Interviewer: The target is acetyltransferase YpeA, from Pseudomonadota: MIEIVDVDLSRPGHAQAVPALIAAYARDDMGGGKALPEEVIAVLAQRLRERPDYFGVLAFDGSMPVGLINCFEGFSTFLARPLVNIHDVYVAPGYRGQALARRMLDRVEQVARQHGCAKLTLEVLEGNAAALASYSKFGFDSYALDPQNGRAMFWQKVL

The starting design is an 83-residue minibinder: MKKTVPFPVKLPSKNPDTGNQAVIEAEVEAENEEELKEKLKELAEEQEEEAKKEGFNAILMIPKVESTPEGVKAIAEIFLYKE

Predicted structure:
């Protein structure tokens, strides 16, 4: 039986599980395929615990953490309301295809609605067909302010 | 080199720096990923039950599954702690 719970980083078990699942995600093909630096893993739970805009959802198969969604509350200036950005969605191998991501997303949506958020946002690689299909079924779509000007892109500048 | 996970785990009543926490490693091998999953679940259930007898919680983390000539393996980390 798989349980879906909110992340509570004051609990040692969750503080250990969240970095471990992010480390596993980073090694996964869709996470870049490379191990995270040890120093990142070592401070992640503490750093997330210090962020007032963070919340997450864990899935446990008994005492095994097998799923994680990390979120950060943002803000929509056009709607003058908060939003939830879903930063990571990870399901361990062997647990995929069982609607686990949907169950975790259901909880994220519930929390977002309780916080008065106007929308959920996420980033997804266009090469990740499974994720695209899953998110589309959940009600996500690509964003465009005016379709004639194209879809929004995610860009970065390393500092 | 294969490491045997001790069962039951003898939990420390207190670690030297942070209280009653410990990490142990278990190497698990299987013919395929489905069998590996079943063995990891069994390991997690056994570790959780044994840990509770000593007043501890157990979480089994699955770091990476590797292919081997005989199938697959994982080195699972078992985190033992008190709330």
């Amino acid at each position: 039986m798989i349980e879906i719970v909110d992340v509570d980083l004051s609990r040692p078990g969750h503080a250990q599980a969240v970095p471990a699942l992010i480390a596993a995600y980073a090694r996964d093909d869709m996470g870049g395929g490379k191990a995270l630096p040890e120093e990142v893993i070592a401070v992640l739970a503490q750093r997330l615990r210090e962020r007032p805009d963070y919340f997450g959802v864990l899935a446990f198969d008994g005492s095994m953490p097998v799923g994680l969604i990390n979120c950060f509350e943002g803000f929509s200036t056009f709607l003058a309301r908060p939003l939830v950005n879903i930063h990571d969605v990870y399901v361990a191998p062997g647990y995929r295809g069982q609607a686990l991501a949907r169950r975790m997303l259901d909880r994220v949506e519930q929390v977002a609605r309780q916080h008065g958020c106007a929308k959920l946002t996420l980033e997804v690689l266009e090469g990740n067909a499974a994720a695209l299909a899953s998110y589309s079924k959940f009600g996500f779509d690509s964003y465009a302010l005016d379709p004639q000007n194209g879809r929004a892109m995610f860009w970065q500048k390393v500092l | 080199m294969k490491k045997t996970v001790p069962f039951p785990v003898k939990l420390p009543s207190k670690n030297p720096d942070t209280g009653n926490q410990a990490v142990i490693e278990a190497e698990v091998e299987a013919e395929n990923e489905e069998e590996l999953k079943e063995k990891l679940k069994e390991l997690a259930e056994e570790q959780e039950e044994e840990a509770k007898k000593e007043g501890f919680n157990a979480i089994l983390m699955i770091p990476k599954v590797e292919s081997t000539p005989e199938g697959v393996k994982a080195i699972a980390e078992i985190f033992l702690y008190k709330e």

Where do they meet?

Designer: The binder's first helix and its strands face the target's helical stretch from P12 to R27, the segment from D61 to P65, and the loop around Y95. All structures and binding outcomes here are computed, and none is measured.

Interviewer: The opening round mutates the binder with A44S and Y81E. A44 rests against target M64, and Y81 against target P12 and G13. What's the predicted effect on binding?

Designer: Negative. The model no longer places the binder with confidence. Both mutations put polar groups at packing positions, which may be the cause. The starting design remains the parent, the best so far, on which the next round builds.

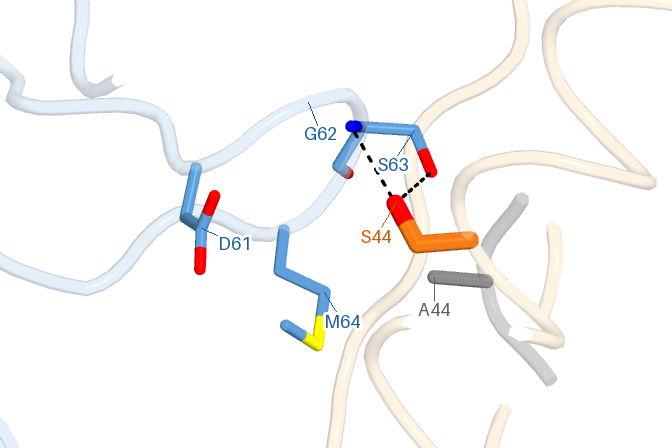
A44S beside target D61, G62, S63 and M64, with the old side chain gray, the new one orange and target residues blue. Dashes in these pictures mark polar contacts in a single prediction; only those that persist from model to model count as bonds in the text.

Interviewer: Next come K41R and F79W. K41 forms a salt bridge with target D61, and F79 touches target P12, G13 and Q16. Is predicted binding preserved, improved or reduced?

Designer: Improved, and both carry forward. R41 keeps the bridge, while the binder shifts and W79 settles against target A20, A23 and I41. Binder L60 loses a backbone hydrogen bond to target S63, but binder E48 bonds to that serine and L40 reaches target M64. The larger ring plausibly suits a surface of small alanines, though both mutations could contribute.

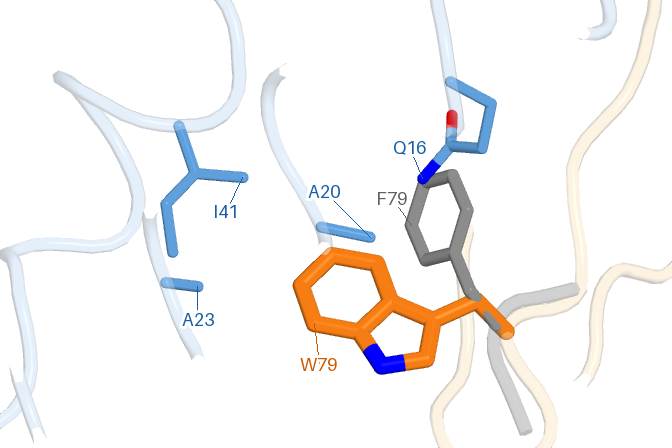
F79W with target Q16, A20, A23 and I41, the old binder laid onto the new pose.

Interviewer: E48 now hydrogen-bonds to target S63, and E77 pairs with target R27. What's the modelled outcome of E48A with E77Q?

Designer: A reduction. Neither replacement holds a steady contact, and binder K37 loses its hydrogen bond to target G94. Alanine offers no side-chain acceptor and glutamine no charge, so either loss could matter.

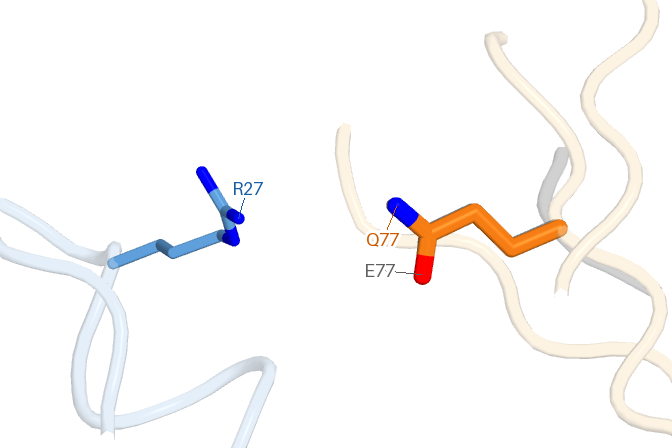
E77Q beside target R27.

Interviewer: R41 bridges to target D61, and I59 lies against target Q16, A17 and P65. Identify the predicted impact of R41N and I59N.

Designer: Computed binding strength decreases sharply. N41 hydrogen-bonds to D61, and N59 to target Q16 and the G13 backbone, but binder W79 slips off target A23. The new bonds apparently don't repay the lost charge pair and nonpolar packing.

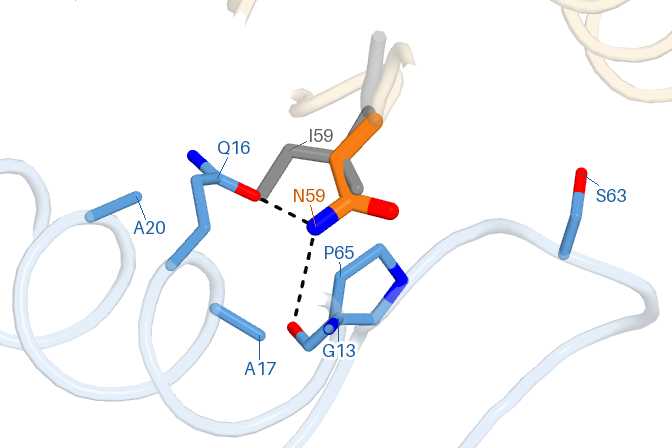
I59N among target G13, Q16, A17, A20, S63 and P65.

Interviewer: N15 sits in a binder loop with no lasting target contact, and E48 has its bond to target S63. How do N15I and E48L affect predicted binding?

Designer: Negatively. Neither new residue engages the target. Both rounds that remove E48 fare worse, which suggests its hydrogen bond helps, but each includes a second mutation.

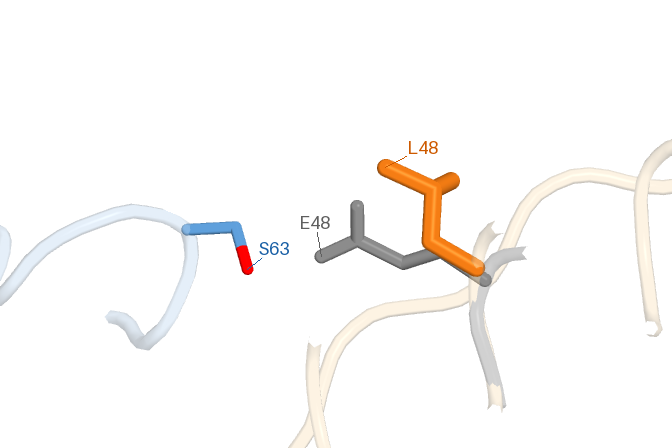
E48L beside target S63.

Interviewer: L40 on the helix and L60 on the second strand both touch target M64. What's the computed effect of L40F and L60M?

Designer: Negative, strongly so. No reliable binding arrangement emerges. Both replacements are hydrophobic, so the trouble may be shape, with a bulky ring or a longer chain fitting poorly around M64.

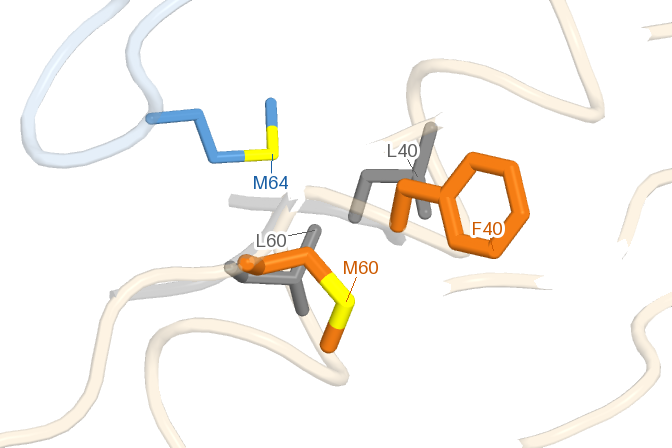
L60M and L40F around target M64.

Interviewer: Now W79F with K82R. W79 covers target A20, A23 and I41, while K82 has no stable partner. Is modelled binding preserved, improved or reduced?

Designer: Greatly reduced. The binder slides back toward its starting position, with F79 on target P12, G13 and Q16, and R82 grazing P12. The contacts gained by binder L40 and E48 disappear. Since R41 is still present, this points to tryptophan as the residue supporting the shifted pose.

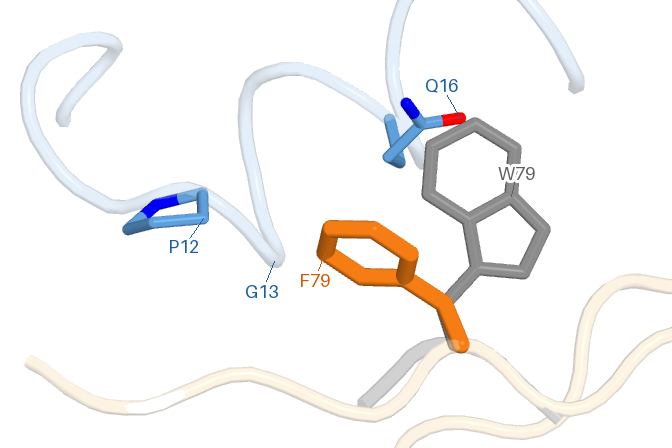
W79F with target P12, G13 and Q16, the old binder laid onto the new pose.

Interviewer: A44 sits against target M64, and E77 pairs with target R27. What outcome is predicted for A44L with E77N?

Designer: A large reduction, with the binder's placement left uncertain. Leucine may crowd M64, and asparagine gives up the charge. Taken with the serine result, position 44 may need to be both small and nonpolar, though neither mutation there is tested alone.

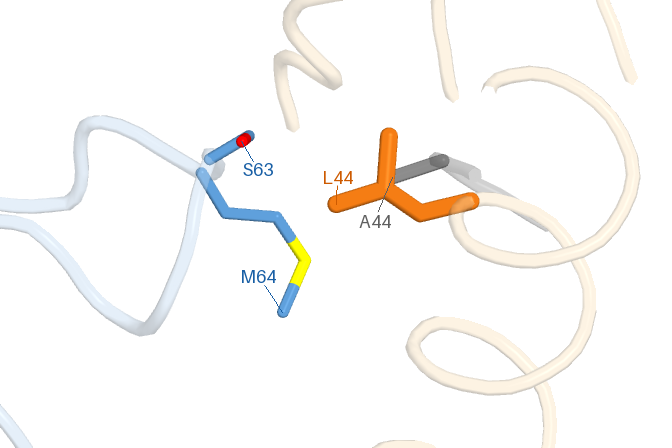
A44L beside target S63 and M64.

Interviewer: R41 pairs with target D61, and L60 leans on target M64. Identify the expected impact of R41K and L60S.

Designer: Predicted binding strength falls steeply. The pose moves, and S60 only brushes target M64 and P65. K41 still makes the salt bridge, so losing leucine's nonpolar bulk is the likelier cause.

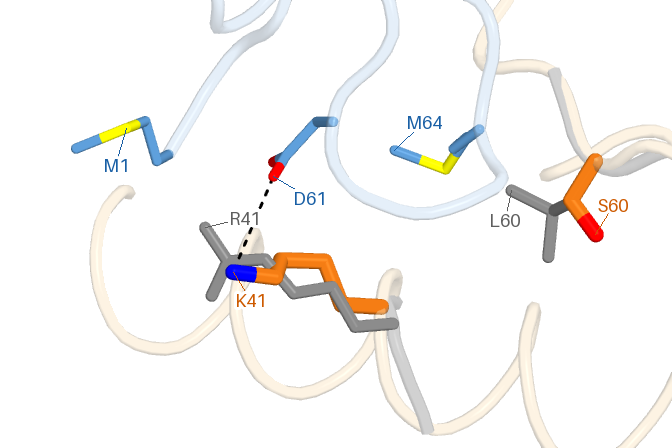
R41K and L60S with target M1, D61 and M64.

Interviewer: K37 touches target Y95 and hydrogen-bonds to target Q98 and the G94 backbone. Binder P63 only skims target A24, R27, Y90 and P93. How is modelled binding affected by K37R and P63E?

Designer: Positively, so this becomes the parent. R37 keeps the G94 and Y95 contacts, though not Q98, and E63 forms a salt bridge with R27. Binder R41 gains contact with target M64 as binder I62 loses it. A second acid beside R27 is an appealing explanation, but the two mutations share the result.

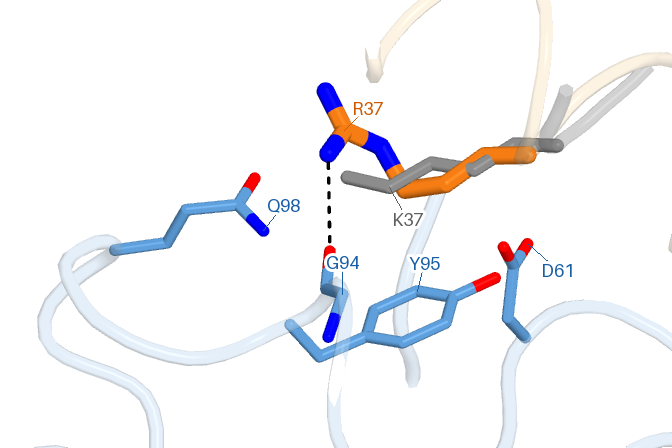
K37R with target D61, G94, Y95 and Q98.

Interviewer: Binder D17 hardly reaches target A42, and R37 holds target G94 and Y95. What's the predicted effect of D17N and R37E?

Designer: Negative, by a wide margin. N17 touches target E38 and E39. E37 stays on Y95 and bonds to Q98, but loses G94 and brings a negative charge close to target D61. That repulsion probably hurts, and binder R41 also leaves target M64.

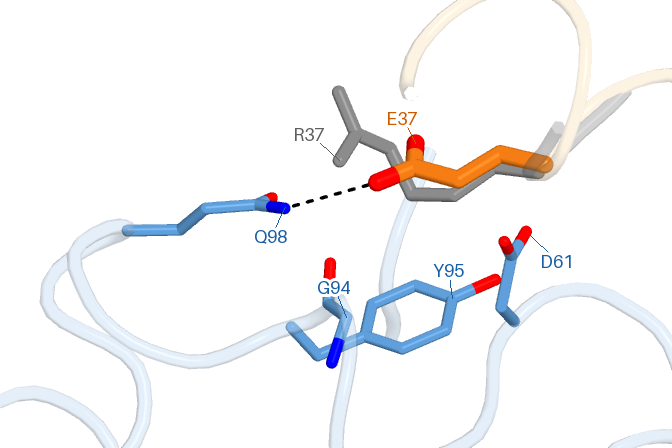
R37E with target D61, G94, Y95 and Q98.

Interviewer: On the second strand, I59 contacts target Q16, A17 and P65, and M61 contacts target A20, L21 and P65. After I59L and M61I, is predicted binding preserved, improved or reduced?

Designer: Improved, and both join the parent. L59 keeps the same partners, while I61 keeps A20 and P65 but drops L21. The contacts don't explain the gain. Isoleucine is less flexible than methionine and favors strands, which might help.

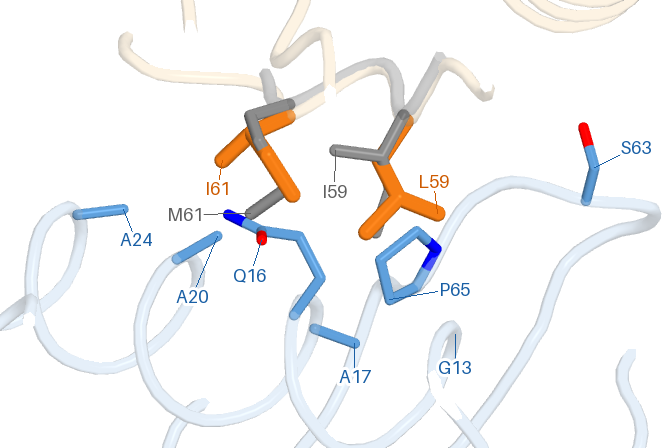
I59L and M61I among target G13, Q16, A17, A20, A24, S63 and P65.

Interviewer: Binder G19 has no regular target contact, and the terminal E83 touches target P12. What's the computed outcome of G19K and E83Q?

Designer: No meaningful shift, so the parent stands. Neither new residue holds on to the target, suggesting that the contact with P12 from this position contributes little.

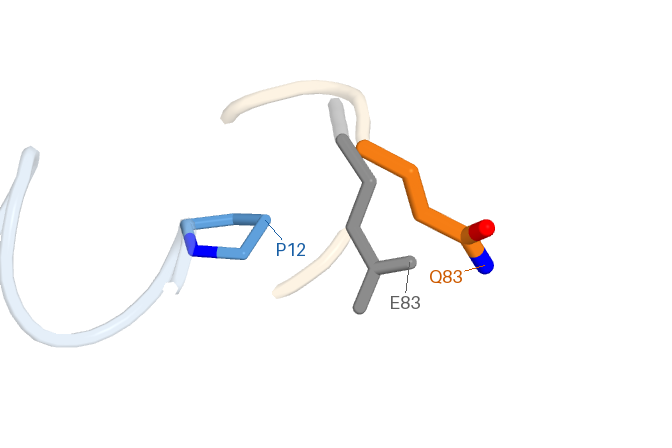
E83Q near target P12.

Interviewer: Neither E54 on the helix nor K82 near the binder's end keeps a target contact. Identify the modelled impact of E54Y and K82R.

Designer: Predicted binding strength is essentially unaffected, and neither is kept. Both remain unengaged. Seeing K82R tolerated here strengthens the inference that W79F caused the earlier drop.

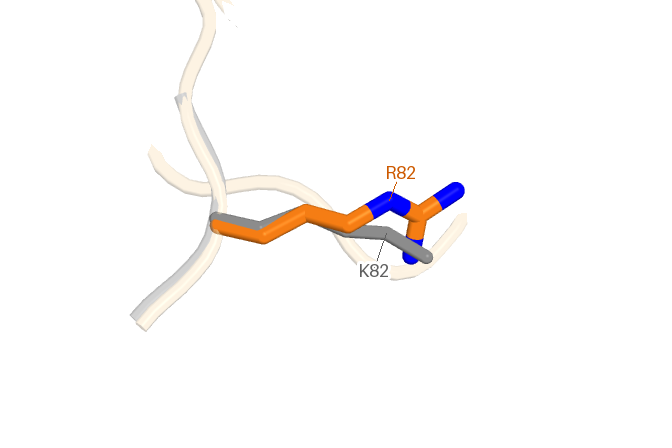
K82R, with no target residue close enough to be drawn.

Interviewer: L40 touches target M64, and Y81 lies on target P12 and Q16. How do L40I and Y81A affect expected binding?

Designer: Very negatively. I40 still meets M64, but A81 scarcely reaches Q16. Binder I62 regains M64 and W79 gains a backbone hydrogen bond with Q16, while binder R41 loses M64 and E83 loses P12. Removing the aromatic ring is a likely cause, consistent with the Y81E round, though isoleucine's different branching may also matter.

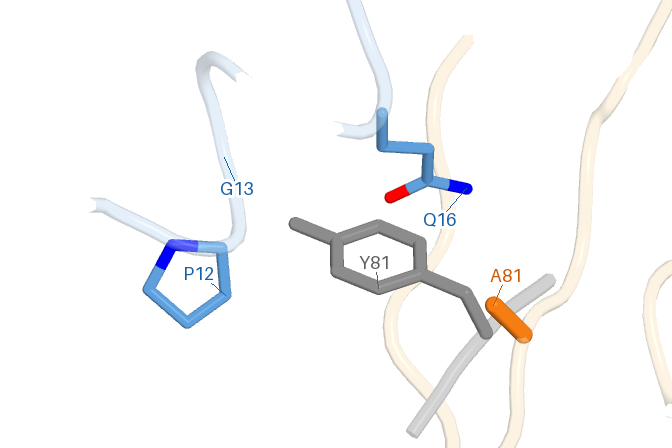
Y81A with target P12, G13 and Q16.

Interviewer: Binder K14 has no steady partner, and E83 rests on target P12. What's the predicted effect of K14E and E83G?

Designer: Neutral, and the parent stays. E14 finds no partner either, and G83 just grazes P12. Again, the terminal side chain seems dispensable.

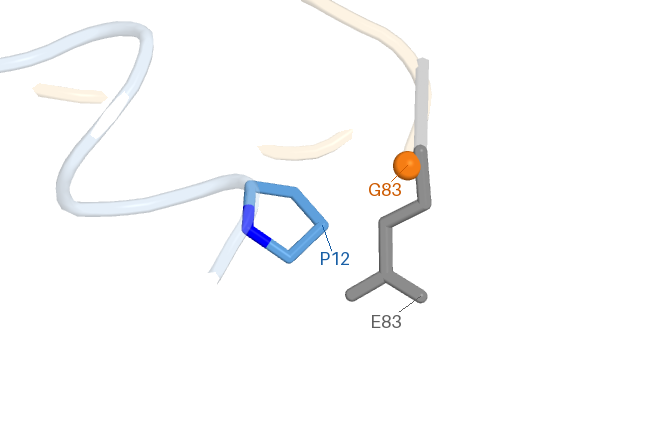
E83G near target P12.

Interviewer: Which design is best overall?

Designer: The parent carrying K37R, K41R, I59L, M61I, P63E and F79W. Its predicted binding is far better than the starting design's, and its interface is modelled with confidence. Its sequence is: MKKTVPFPVKLPSKNPDTGNQAVIEAEVEAENEEELREKLRELAEEQEEEAKKEGFNALLIIEKVESTPEGVKAIAEIWLYKE

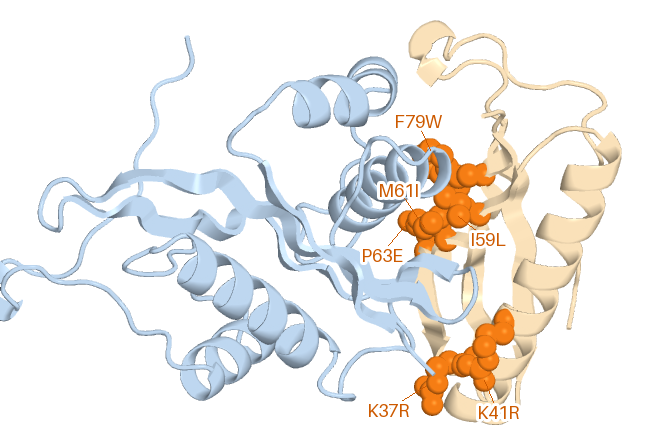
The whole final complex, with the target pale blue, the binder pale orange and side chains that differ from the start as orange spheres.

Interviewer: So what does this target want from a binder?

Designer: The predictions favor a nonpolar center with matched charges around it. Binder L40, A44 and L60 enclose target M64. L59 and I61 cover target A17, A20 and P65, while I62 and V65 meet target P93. Tryptophan at 79 spans target A20, A23 and I41, and tyrosine at 81 covers target P12 and Q16.

For polar contacts, they favor binder R41 against target D61, R37 at target G94 and Y95, E63 and E77 around target R27, and probably E48 near target S63. Binder positions 14, 19, 54, 82 and 83 appear tolerant.

Because the mutations come in pairs, individual effects remain inferences. Still, the predictions argue against an acid at 37, neutralizing 41 or 77, shrinking the rings at 79 or 81, putting polar residues at 59 or 60, and reshaping the side chains around target M64.